# Side-chain preferences of an antibody against a Nudix hydrolase domain

The target is a Nudix hydrolase domain-containing protein from Actinomycetota: MSIRIRVCAFLSRDDEVLLVKHEKESREYWLLPGGGVEQGEDLHQAIIRELKEETSLDVKPRQLLFVGESISPEDRHVLHVCFKCDQIGGDLKVHKDERLKDALFFDKSELAKLTIYPNITSNLIEFLTDENKTKNAEYLGNLWH

The starting binder is an antibody Fv: VH: EVQLVESGGGLVQPGGSLRLSCAASGFTVSNYLMSWVRQAPGKGLEWVSVILVDGRTHYADSVKGRFTISRHNSKNTLYLQMNSLRAEDTAVYYCARYSDFDGVWGQGTTVTVSS VL: DIVMTQSPSFLSASVGDRVTITCRASQGIRNWLAWYQQKPGKAPKLLIYAASMLASGVPSRFSGSGSGTEFTLTISSLQPEDFATYYCQQLYTYFKSTFGQGTKLEIK

The two are predicted to dock like this:
């Protein structure tokens, strides 16, 4: 069992953040767009590749927002690394597959109503509400829920 | 088909004003970084201004305070308002869409600032 | 500001030659560099993005390499339509995206 590194992007506009919807085993949940880091690429390259693949958006990673982990009782271990990103081009178009079902922007009141993986709903609301919260990256510990 | 077409260039006296337009087709202007780049006669390319997807704007030091980039989303058009023009602003002005993949430029519009 | 310096400023070559143009950045820009071709009276045309990636429709005789501060555009076998001026552009600070001064490539 290995530790998987997952990068993800916090991309906001008009006080909304972009999330993607996944479906697994009849459960639906939302998460920051992103994915696993592949051999030979750094974290920025992985984010750029994943955002293009999932959403058709061209992005540029900015500062690191957080590092967190999902450590489950079933020995699942994911290291989450999140960057603030700017859109530099592209027209939003979700590339649906068996797991990826949708991509939408949500405001802070909408975020509170979603099932979001990992457990970062409060962090996303803080990032949208107070720009100063985006300036110093934090380690968030185990976000399994 | 993706296209950019500039217009509004002309002859103007020092201290005068012009407004350049860049009509876009085949894509949505507000989803891309859009920029103005100029080229003085016989010289190289000089970045002038950019408007970001979120609407923030940035300018070269040589034009800051005199030029304003903007866009009109329903017209799918980019603008450059140029005030307090100087002889050194004489150039062909291009609008360009930033892209890491296929780069799109207009054909340019000429601005001549001369007494 | 990031200063981009091209060399040579002028190059004379024959059809069939292999030519190399270099671009140096005043600070590290990773692979955020583009190459453009411009013919007289025309807008620039994108050749290479991300330092080494061919833009759509660009012939494979064009190639780019480099990262950090030093970058190279290579034309492996010069064709008549390749005589033009070439520019590099850094895209690392997309707010102040600066160009090199250009390299004019002429027929010998």
């Amino acid at each position: 069992m290995s530790i998987r590194i997952r990068v993800c992007a916090f991309l906001s506009r008009d006080d909304e953040v972009l999330l993607v919807k996944h479906e697994k085993e009849s459960r639906e949940y939302w998460l920051l767009p992103g994915g696993g880091v592949e051999q030979g690429e750094d974290l920025h390259q992985a984010i750029i590749r994943e955002l293009k693949e999932e959403t058709s958006l061209d992005v540029k990673p900015r500062q690191l927002l957080f590092v967190g982990e999902s450590i489950s009782p079933e020995d699942r271990h994911v290291l989450h690394v999140c960057f603030k990103c700017d859109q530099i081009g592209g027209d939003l178009k979700v590339h649906k597959d068996e797991r990826l079902k949708d991509a939408l922007f949500f405001d802070k009141s909408e975020l509170a109503k979603l099932t979001i993986y990992p457990n970062i709903t409060s962090n996303l609301i803080e990032f949208l509400t107070d720009e100063n919260k985006t300036k110093n990256a934090e380690y968030l510990g185990n976000l399994w829920h | 088909e993706v296209q950019l077409v500039e217009s509004g260039g002309g002859l103007v006296q020092p201290g005068g004003s012009l407004r350049l337009s860049c009509a876009a087709s085949g894509f949505t202007v507000s989803n891309y970084l859009m920029s103005w780049v100029r080229q003085a006669p016989g010289k190289g390319l000089e970045w002038v201004s950019v408007i970001l997807v979120d609407g923030r704007t940035h300018y070269a030091d040589s034009v800051k305070g005199r030029f304003t980039i903007s866009r009109h989303n329903s017209k799918n058009t980019l603008y450059l308002q140029m005030n307090s023009l100087r002889a050194e602003d004489t150039a062909v002005y291009y609008c360009a869409r930033y892209s890491d993949f296929d780069g799109v430029w207009g054909q340019g519009t000429t601005v001549t600032v001369s007494s | 500001d990031i200063v981009m310096t091209q060399s040579p400023s002028f190059l004379s070559a024959s059809v069939g030659d292999r030519v190399t143009i270099t671009c140096r950045a005043s600070q590290g820009i990773r692979n955020w560099l583009a190459w453009y071709q411009q013919k007289p009276g025309k807008a620039p045309k994108l050749l290479i993005y991300a330092a080494s990636m061919l833009a759509s429709g660009v012939p494979s005789r064009f190639s780019g390499s480099g990262s950090g501060t030093e970058f190279t555009l290579t034309i492996s076998s010069l064709q008549p339509e390749d005589f033009a001026t070439y520019y590099c552009q850094q895209l690392y600070t997309y707010f102040k995206s600066t160009f090199g001064q250009g390299t004019k490539l002429e027929i010998k």

The site comprises a helical face (His44, Gln45, Ile48, Lys52), two strand segments (Asp58 to Arg62, Gln87 to Gly89) and adjoining loops (Gly40, Asp42, Gly90, Asp91). All structures and binding outcomes here are computed, not measured.

Numbering is sequential along each chain. HC and LC mark the antibody's heavy and light chains, and unmarked residues belong to the target. Each trial mutates the complementarity-determining regions (CDRs) of the running best, initially the starting design.

## 1. CDR-H1 and CDR-H3

Relative to the starting design, HC N31D with HC F101T is predicted to bind worse. The first mutation adds a negative charge and the second removes an aromatic ring. Neither design can be placed reliably on the target, so contacts cannot explain the decline.

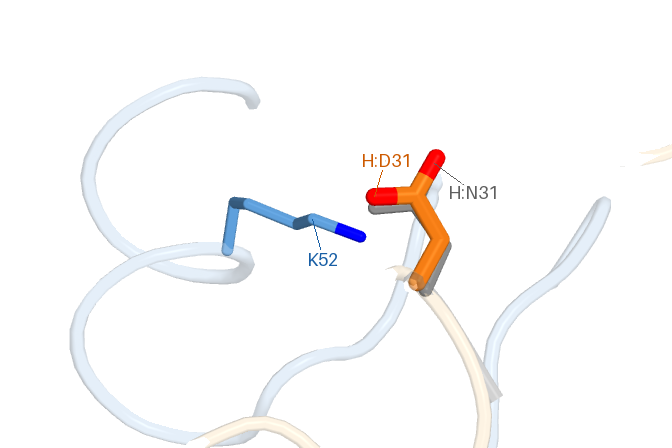
HC N31D near target Lys52, with the old binder laid onto the new pose (old side chain gray, new orange, target residues blue). Dashes in these pictures mark polar contacts in a single prediction; the discussion ignores those that don't recur across predictions.

## 2. The heavy-chain CDRs and CDR-L1

The variant with HC N31S, V53I and S99T and LC R30Y is modelled as a far stronger binder and becomes the running best.

A defined pose emerges. HC Ser31 pairs its backbone with Gly90 and hydrogen-bonds to Asp91, while HC Ile53 lays its nonpolar side chain against Gln87 and Ile88. HC Thr99 grazes Asp58 and Ile88, and LC Tyr30 rests on His44. Any of these mutations could account for the gain.

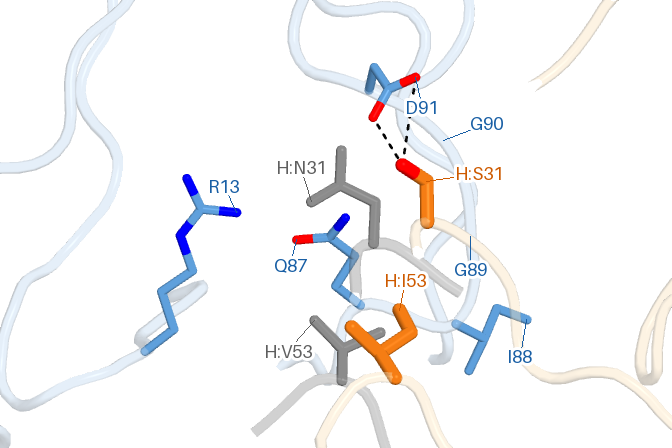
HC N31S and V53I beside the target segment from Gln87 to Asp91.

## 3. CDR-L1 and CDR-L3

Carrying LC N31T, W32F and Y94E, the antibody improves in predicted binding, and all three mutations are kept.

LC Glu94 replaces the tyrosine's contacts at Lys60 and Asp86 with a salt bridge to Arg62, a plausible source of the gain. The smaller ring of LC Phe32 still meets Lys60 and Pro61 but exchanges Ile48 for His44. LC Thr31 preserves the hydrogen bond to Asp42.

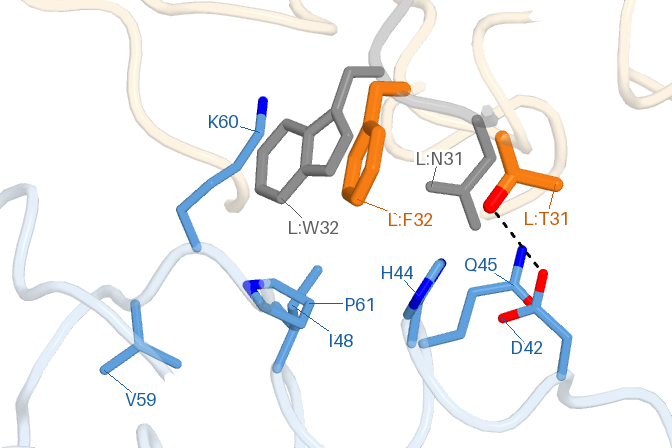
LC W32F and N31T with target Asp42, His44, Lys60 and Pro61.

## 4. The light-chain CDRs

For LC T31V, A50P and E94L, the prediction is far worse binding, with no dependable pose.

Each mutation removes a polar group. Valine lacks the hydroxyl of LC Thr31, the partner of Asp42. Proline constrains the backbone where LC Ala50 bonds to Gln45 and has no amide hydrogen, and leucine cannot form the salt bridge to Arg62. Any of these losses may matter.

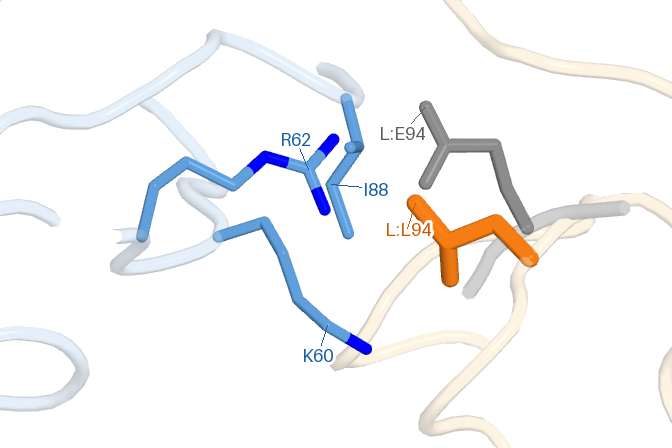
LC E94L laid onto the earlier pose, near target Lys60, Arg62 and Ile88.

## 5. CDR-H1, CDR-H3 and CDR-L3

The variant combining HC Y32F and D100K with LC Y92V is expected to bind far less tightly than the running best.

Beforehand, HC Tyr32 covers Gly89 and Gly90, HC Asp100 lies against Ile48, and LC Tyr92 brushes Lys60 and Arg62. Afterwards the placement is uncertain. Repulsion between the new lysine and Lys60 is one possible cause.

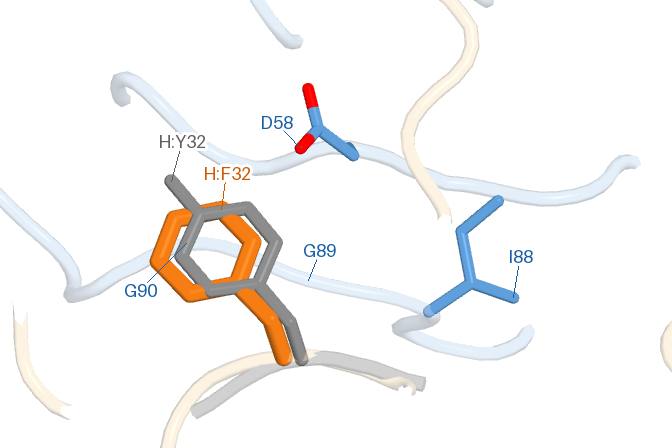
HC Y32F with target Asp58, Ile88, Gly89 and Gly90.

## 6. CDR-H1 and CDR-H3

The model suggests that HC S31T, Y32L, D100I and F101M together greatly hinder recognition.

No reliable pose remains. The mutations add a branch at HC Ser31 beside Gly90 and Asp91, remove the charge of HC Asp100, and take away the rings covering Gly89 and Gly90 (HC Tyr32) and Ile48 and Lys52 (HC Phe101). Glycines expose flat backbone, which may suit a ring better than leucine.

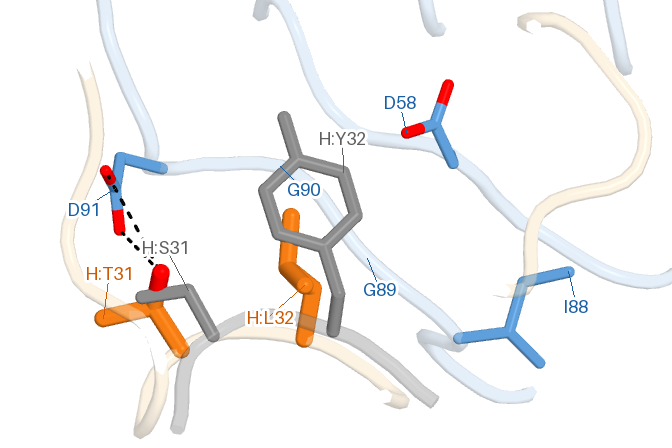
HC S31T and Y32L beside target Ile88 to Asp91.

## 7. CDR-H3

Relative to the running best, HC D100P with F101I is predicted to bind about the same, and the pair is not kept.

HC Pro100 retains the aspartate's contact with Ile48 and adds Asp58 and Ile88. HC Ile101 meets Ile48 and Lys52 as the phenylalanine does. In this combination, neither the acid nor the ring appears essential.

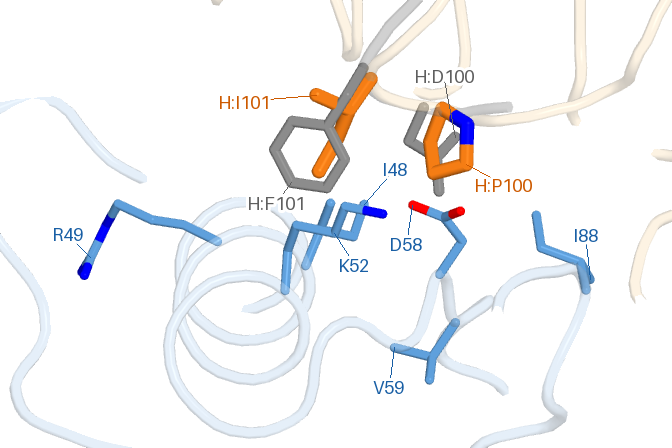
HC D100P and F101I with target Ile48, Lys52, Asp58 and Ile88.

## 8. CDR-H1, CDR-H2 and CDR-L3

The variant with HC S31N and I53F and LC Y92V is modelled as a far weaker binder.

HC Asn31 keeps the backbone bond to Gly90 but loses the serine's bond to Asp91. HC Phe53 still meets Gln87 and Ile88, and LC Val92 remains peripheral. The lost bond may contribute, although such similar contacts explain little of so large a decline.

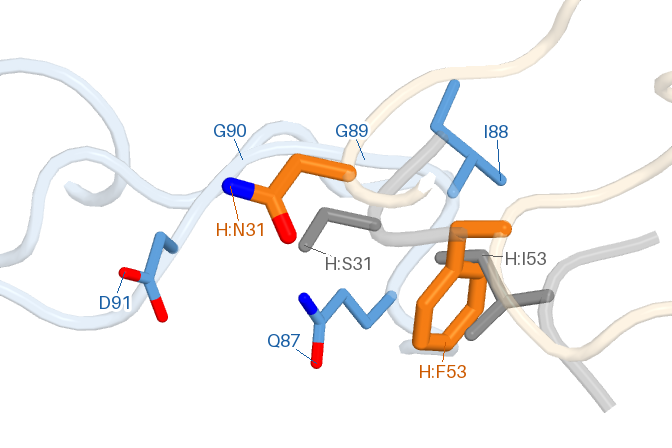
HC S31N and I53F along target Gln87 to Asp91.

## 9. CDR-L2

Carrying LC S52Q and M53F, the antibody gains in predicted binding and becomes the running best.

The longer LC Gln52 keeps the hydrogen bond to Gln45, lies against that residue and reaches the backbone of Gly40. LC Phe53 extends the methionine's contact with Gln45 to Arg49, and LC Thr31 also settles against Gln45. Fuller coverage of the helix probably underlies the improvement.

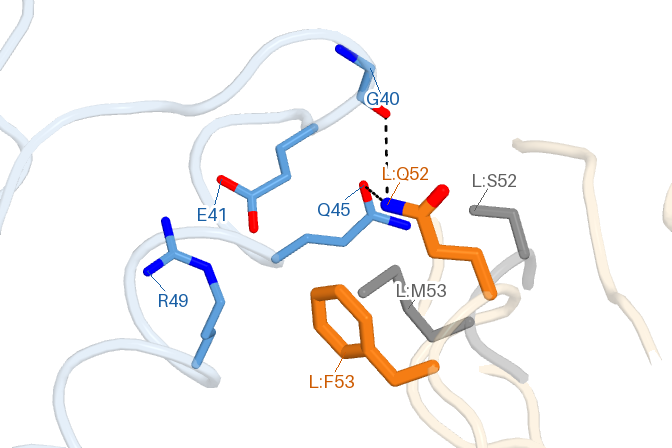
LC S52Q and M53F with target Gly40, Glu41, Gln45 and Arg49.

## 10. CDR-H2, CDR-L1 and CDR-L3

For HC I53V with LC F32W and L91N, the computed outcome is far worse.

HC Val53 still meets Gln87 and Ile88, and LC Asn91 keeps its backbone bond to Lys60, but LC Trp32 loses His44. Elsewhere, LC Thr31 loses Asp42 and Gln45, LC Ala50 loses its bond to Gln45, and LC Glu94 approaches the like-charged Asp86. This suggests a displaced light chain, perhaps owing to the bulkier tryptophan.

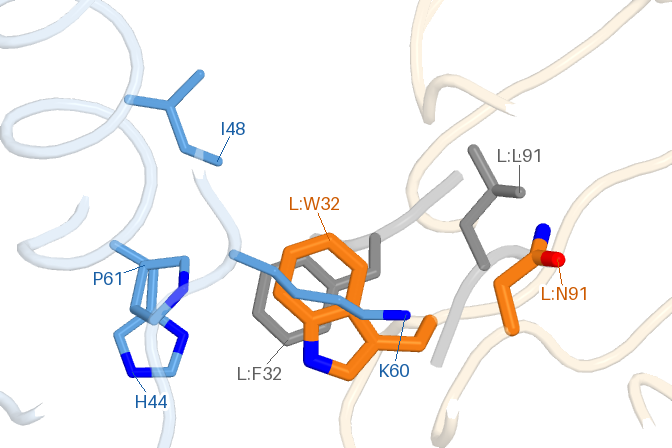
LC F32W and L91N with target His44, Ile48, Lys60 and Pro61.

## 11. CDR-H1, CDR-L1 and CDR-L2

The variant combining HC L33F with LC Y30T and F53V is expected to bind much less tightly.

HC Phe33 preserves the leucine's packing and backbone pairing with Ile88. However, LC Thr30 loses His44 and LC Val53 loses Arg49, plausibly because both are too short. Bonds from LC Gln52 to Gly40 and LC Tyr92 to Lys60 also disappear, and LC Glu94 again nears Asp86.

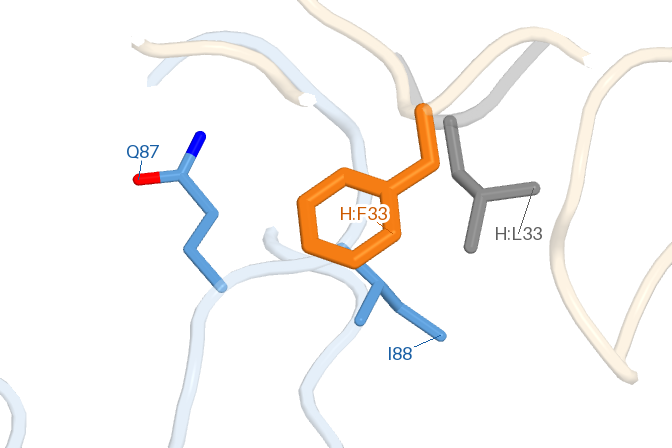
HC L33F beside target Gln87 and Ile88.

## 12. CDR-H3

The model suggests that HC T99N and D100E strongly hinder recognition.

Local contacts do not explain this: HC Asn99 keeps the hydrogen bond to Asp58, while HC Glu100 meets Ile48 more fully and gains a salt bridge to Lys60. The cost may lie in the light chain, which loses packing against Gln45 and Arg49, although LC Thr31 gains a hydrogen bond to Gln45.

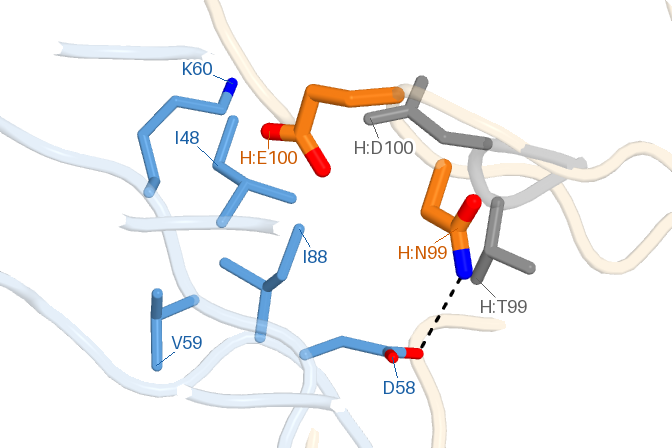
HC D100E and T99N near target Ile48, Asp58 and Lys60, with the old binder laid onto the new pose.

## 13. CDR-H3

Relative to the running best, the combination of HC Y98I, F101I and G103A is predicted to bind better, and it is carried forward.

HC positions 98 and 103 make no persistent target contact before or after, and HC Ile101 only skims Ile48, Lys52 and Asp58, against which the phenylalanine packs. The benefit may come from reshaping the loop: HC Asp100 now lies against Ile48 and forms a salt bridge with Lys60, while HC Ile53 reaches Gly89. Light-chain packing at Gln45 and Arg49 recedes as in trial 12, so that loss alone is unlikely to explain the earlier decline.

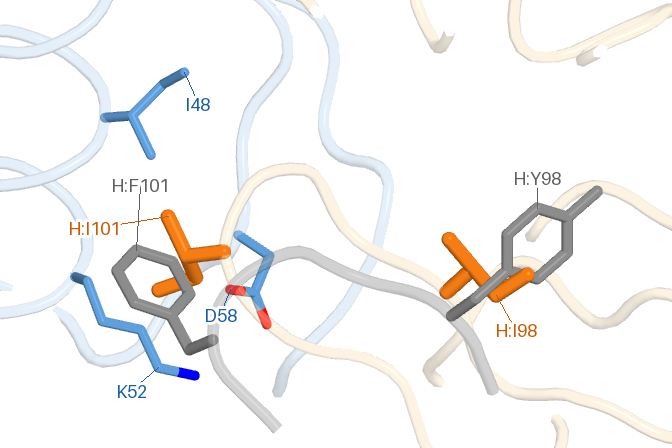
HC F101I and Y98I with target Ile48, Lys52 and Asp58, the old binder laid onto the new pose.

## 14. The heavy-chain CDRs

The variant with HC S31Q, Y32H, I53N and T99R is modelled as a much weaker binder, without a settled pose.

The first three mutations alter residues that hold Gln87 to Asp91, lengthening the serine, shrinking the ring and making the isoleucine polar. Arginine could in principle pair with Asp58, but may be too large for the space HC Thr99 occupies.

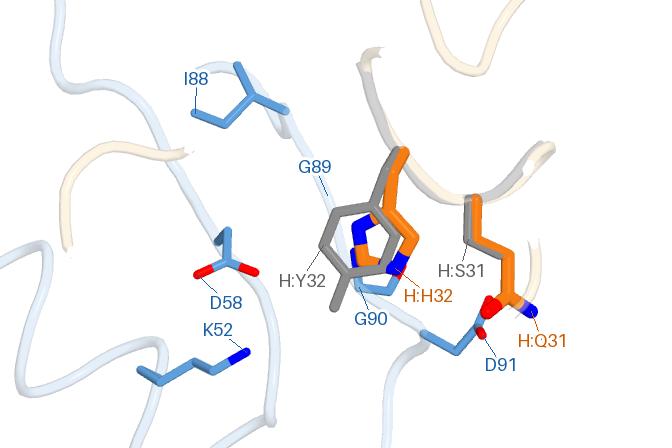
HC Y32H and S31Q laid onto the earlier pose, beside target Gly89, Gly90 and Asp91.

## 15. CDR-L1 and CDR-L2

Carrying LC T31K, F32L and Q52S, the antibody is severely impaired in predicted binding and cannot be placed reliably.

Lysine may overreach where LC Thr31 bonds to Asp42 and Gln45. Leucine removes the ring lying against His44, Lys60 and Pro61, and serine is probably too short to reach Gly40. Since earlier running bests tolerate LC Ser52, suspicion falls mainly on CDR-L1.

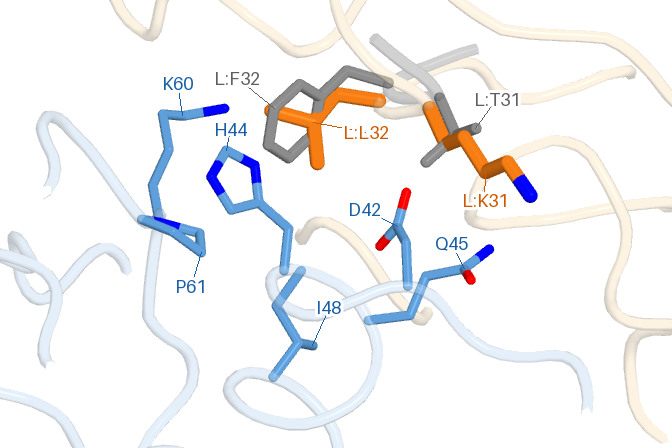
LC F32L and T31K with target Asp42, His44, Gln45, Lys60 and Pro61.

## 16. CDR-H1, CDR-H3 and CDR-L1

For HC Y32N and D100E with LC T31K, the prediction is far worse binding.

HC Asn32 trades packing against Gly90 for a hydrogen bond to its backbone, and HC Glu100 keeps the salt bridge to Lys60. Despite its complementary charge, LC Lys31 only grazes Asp42 and Gln45, forfeiting the threonine's hydrogen bonds. LC Gln52 loses its bond to Gln45 and HC Ile53 leaves Gly89, so both chains may contribute.

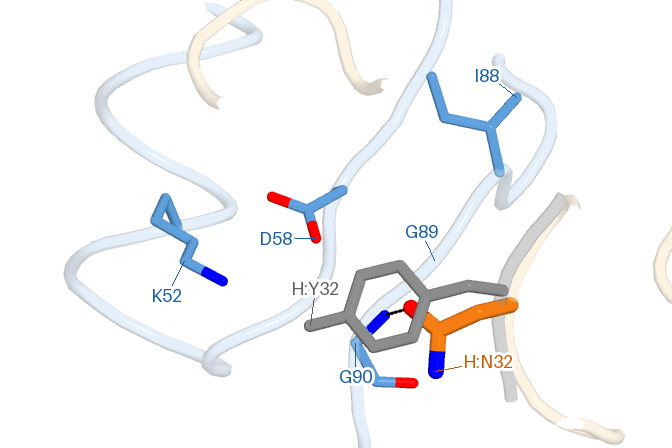
HC Y32N with target Ile88, Gly89 and Gly90.

## What the target favors

The best design overall comes from trial 13 and is predicted to bind far better than the start, with a confidently modelled interface. It carries HC N31S, V53I, Y98I, S99T, F101I and G103A, and LC R30Y, N31T, W32F, S52Q, M53F and Y94E.

Its sequence is: VH: EVQLVESGGGLVQPGGSLRLSCAASGFTVSSYLMSWVRQAPGKGLEWVSVILIDGRTHYADSVKGRFTISRHNSKNTLYLQMNSLRAEDTAVYYCARITDIDAVWGQGTTVTVSS VL: DIVMTQSPSFLSASVGDRVTITCRASQGIYTFLAWYQQKPGKAPKLLIYAAQFLASGVPSRFSGSGSGTEFTLTISSLQPEDFATYYCQQLYTEFKSTFGQGTKLEIK

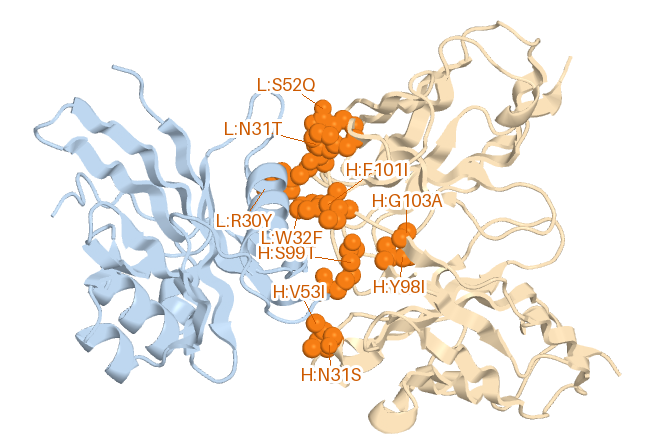
The final complex, with the target pale blue, the binder pale orange and side chains that differ from the start as orange spheres.

Because every trial combines mutations, individual preferences remain inferences. Along Gln87 to Asp91, the predictions favor backbone pairing through HC Ser31 and HC Leu33, with a small hydroxyl side chain at HC 31, tyrosine at HC 32 over the glycines, and isoleucine at HC 53. In CDR-H3, they favor compact HC Thr99 and HC Asp100 at Asp58, Ile48 and Lys60, although proline is tolerated at HC 100 alongside HC Ile101.

Around the helix, they favor aromatic rings at LC 30, 32 and 53, a short hydrogen-bonding threonine at LC 31 and a longer glutamine at LC 52. Backbone bonds from LC Ala50 and LC Leu91 hold Gln45 and Lys60, and an acid at LC 94 complements Arg62.

The predictions disfavor combinations that enlarge HC Ser31 or HC Thr99, replace HC Tyr32, lengthen HC Asp100, put lysine or valine at LC 31, or remove the light chain's contacting rings. An added salt bridge does not by itself ensure better predicted binding.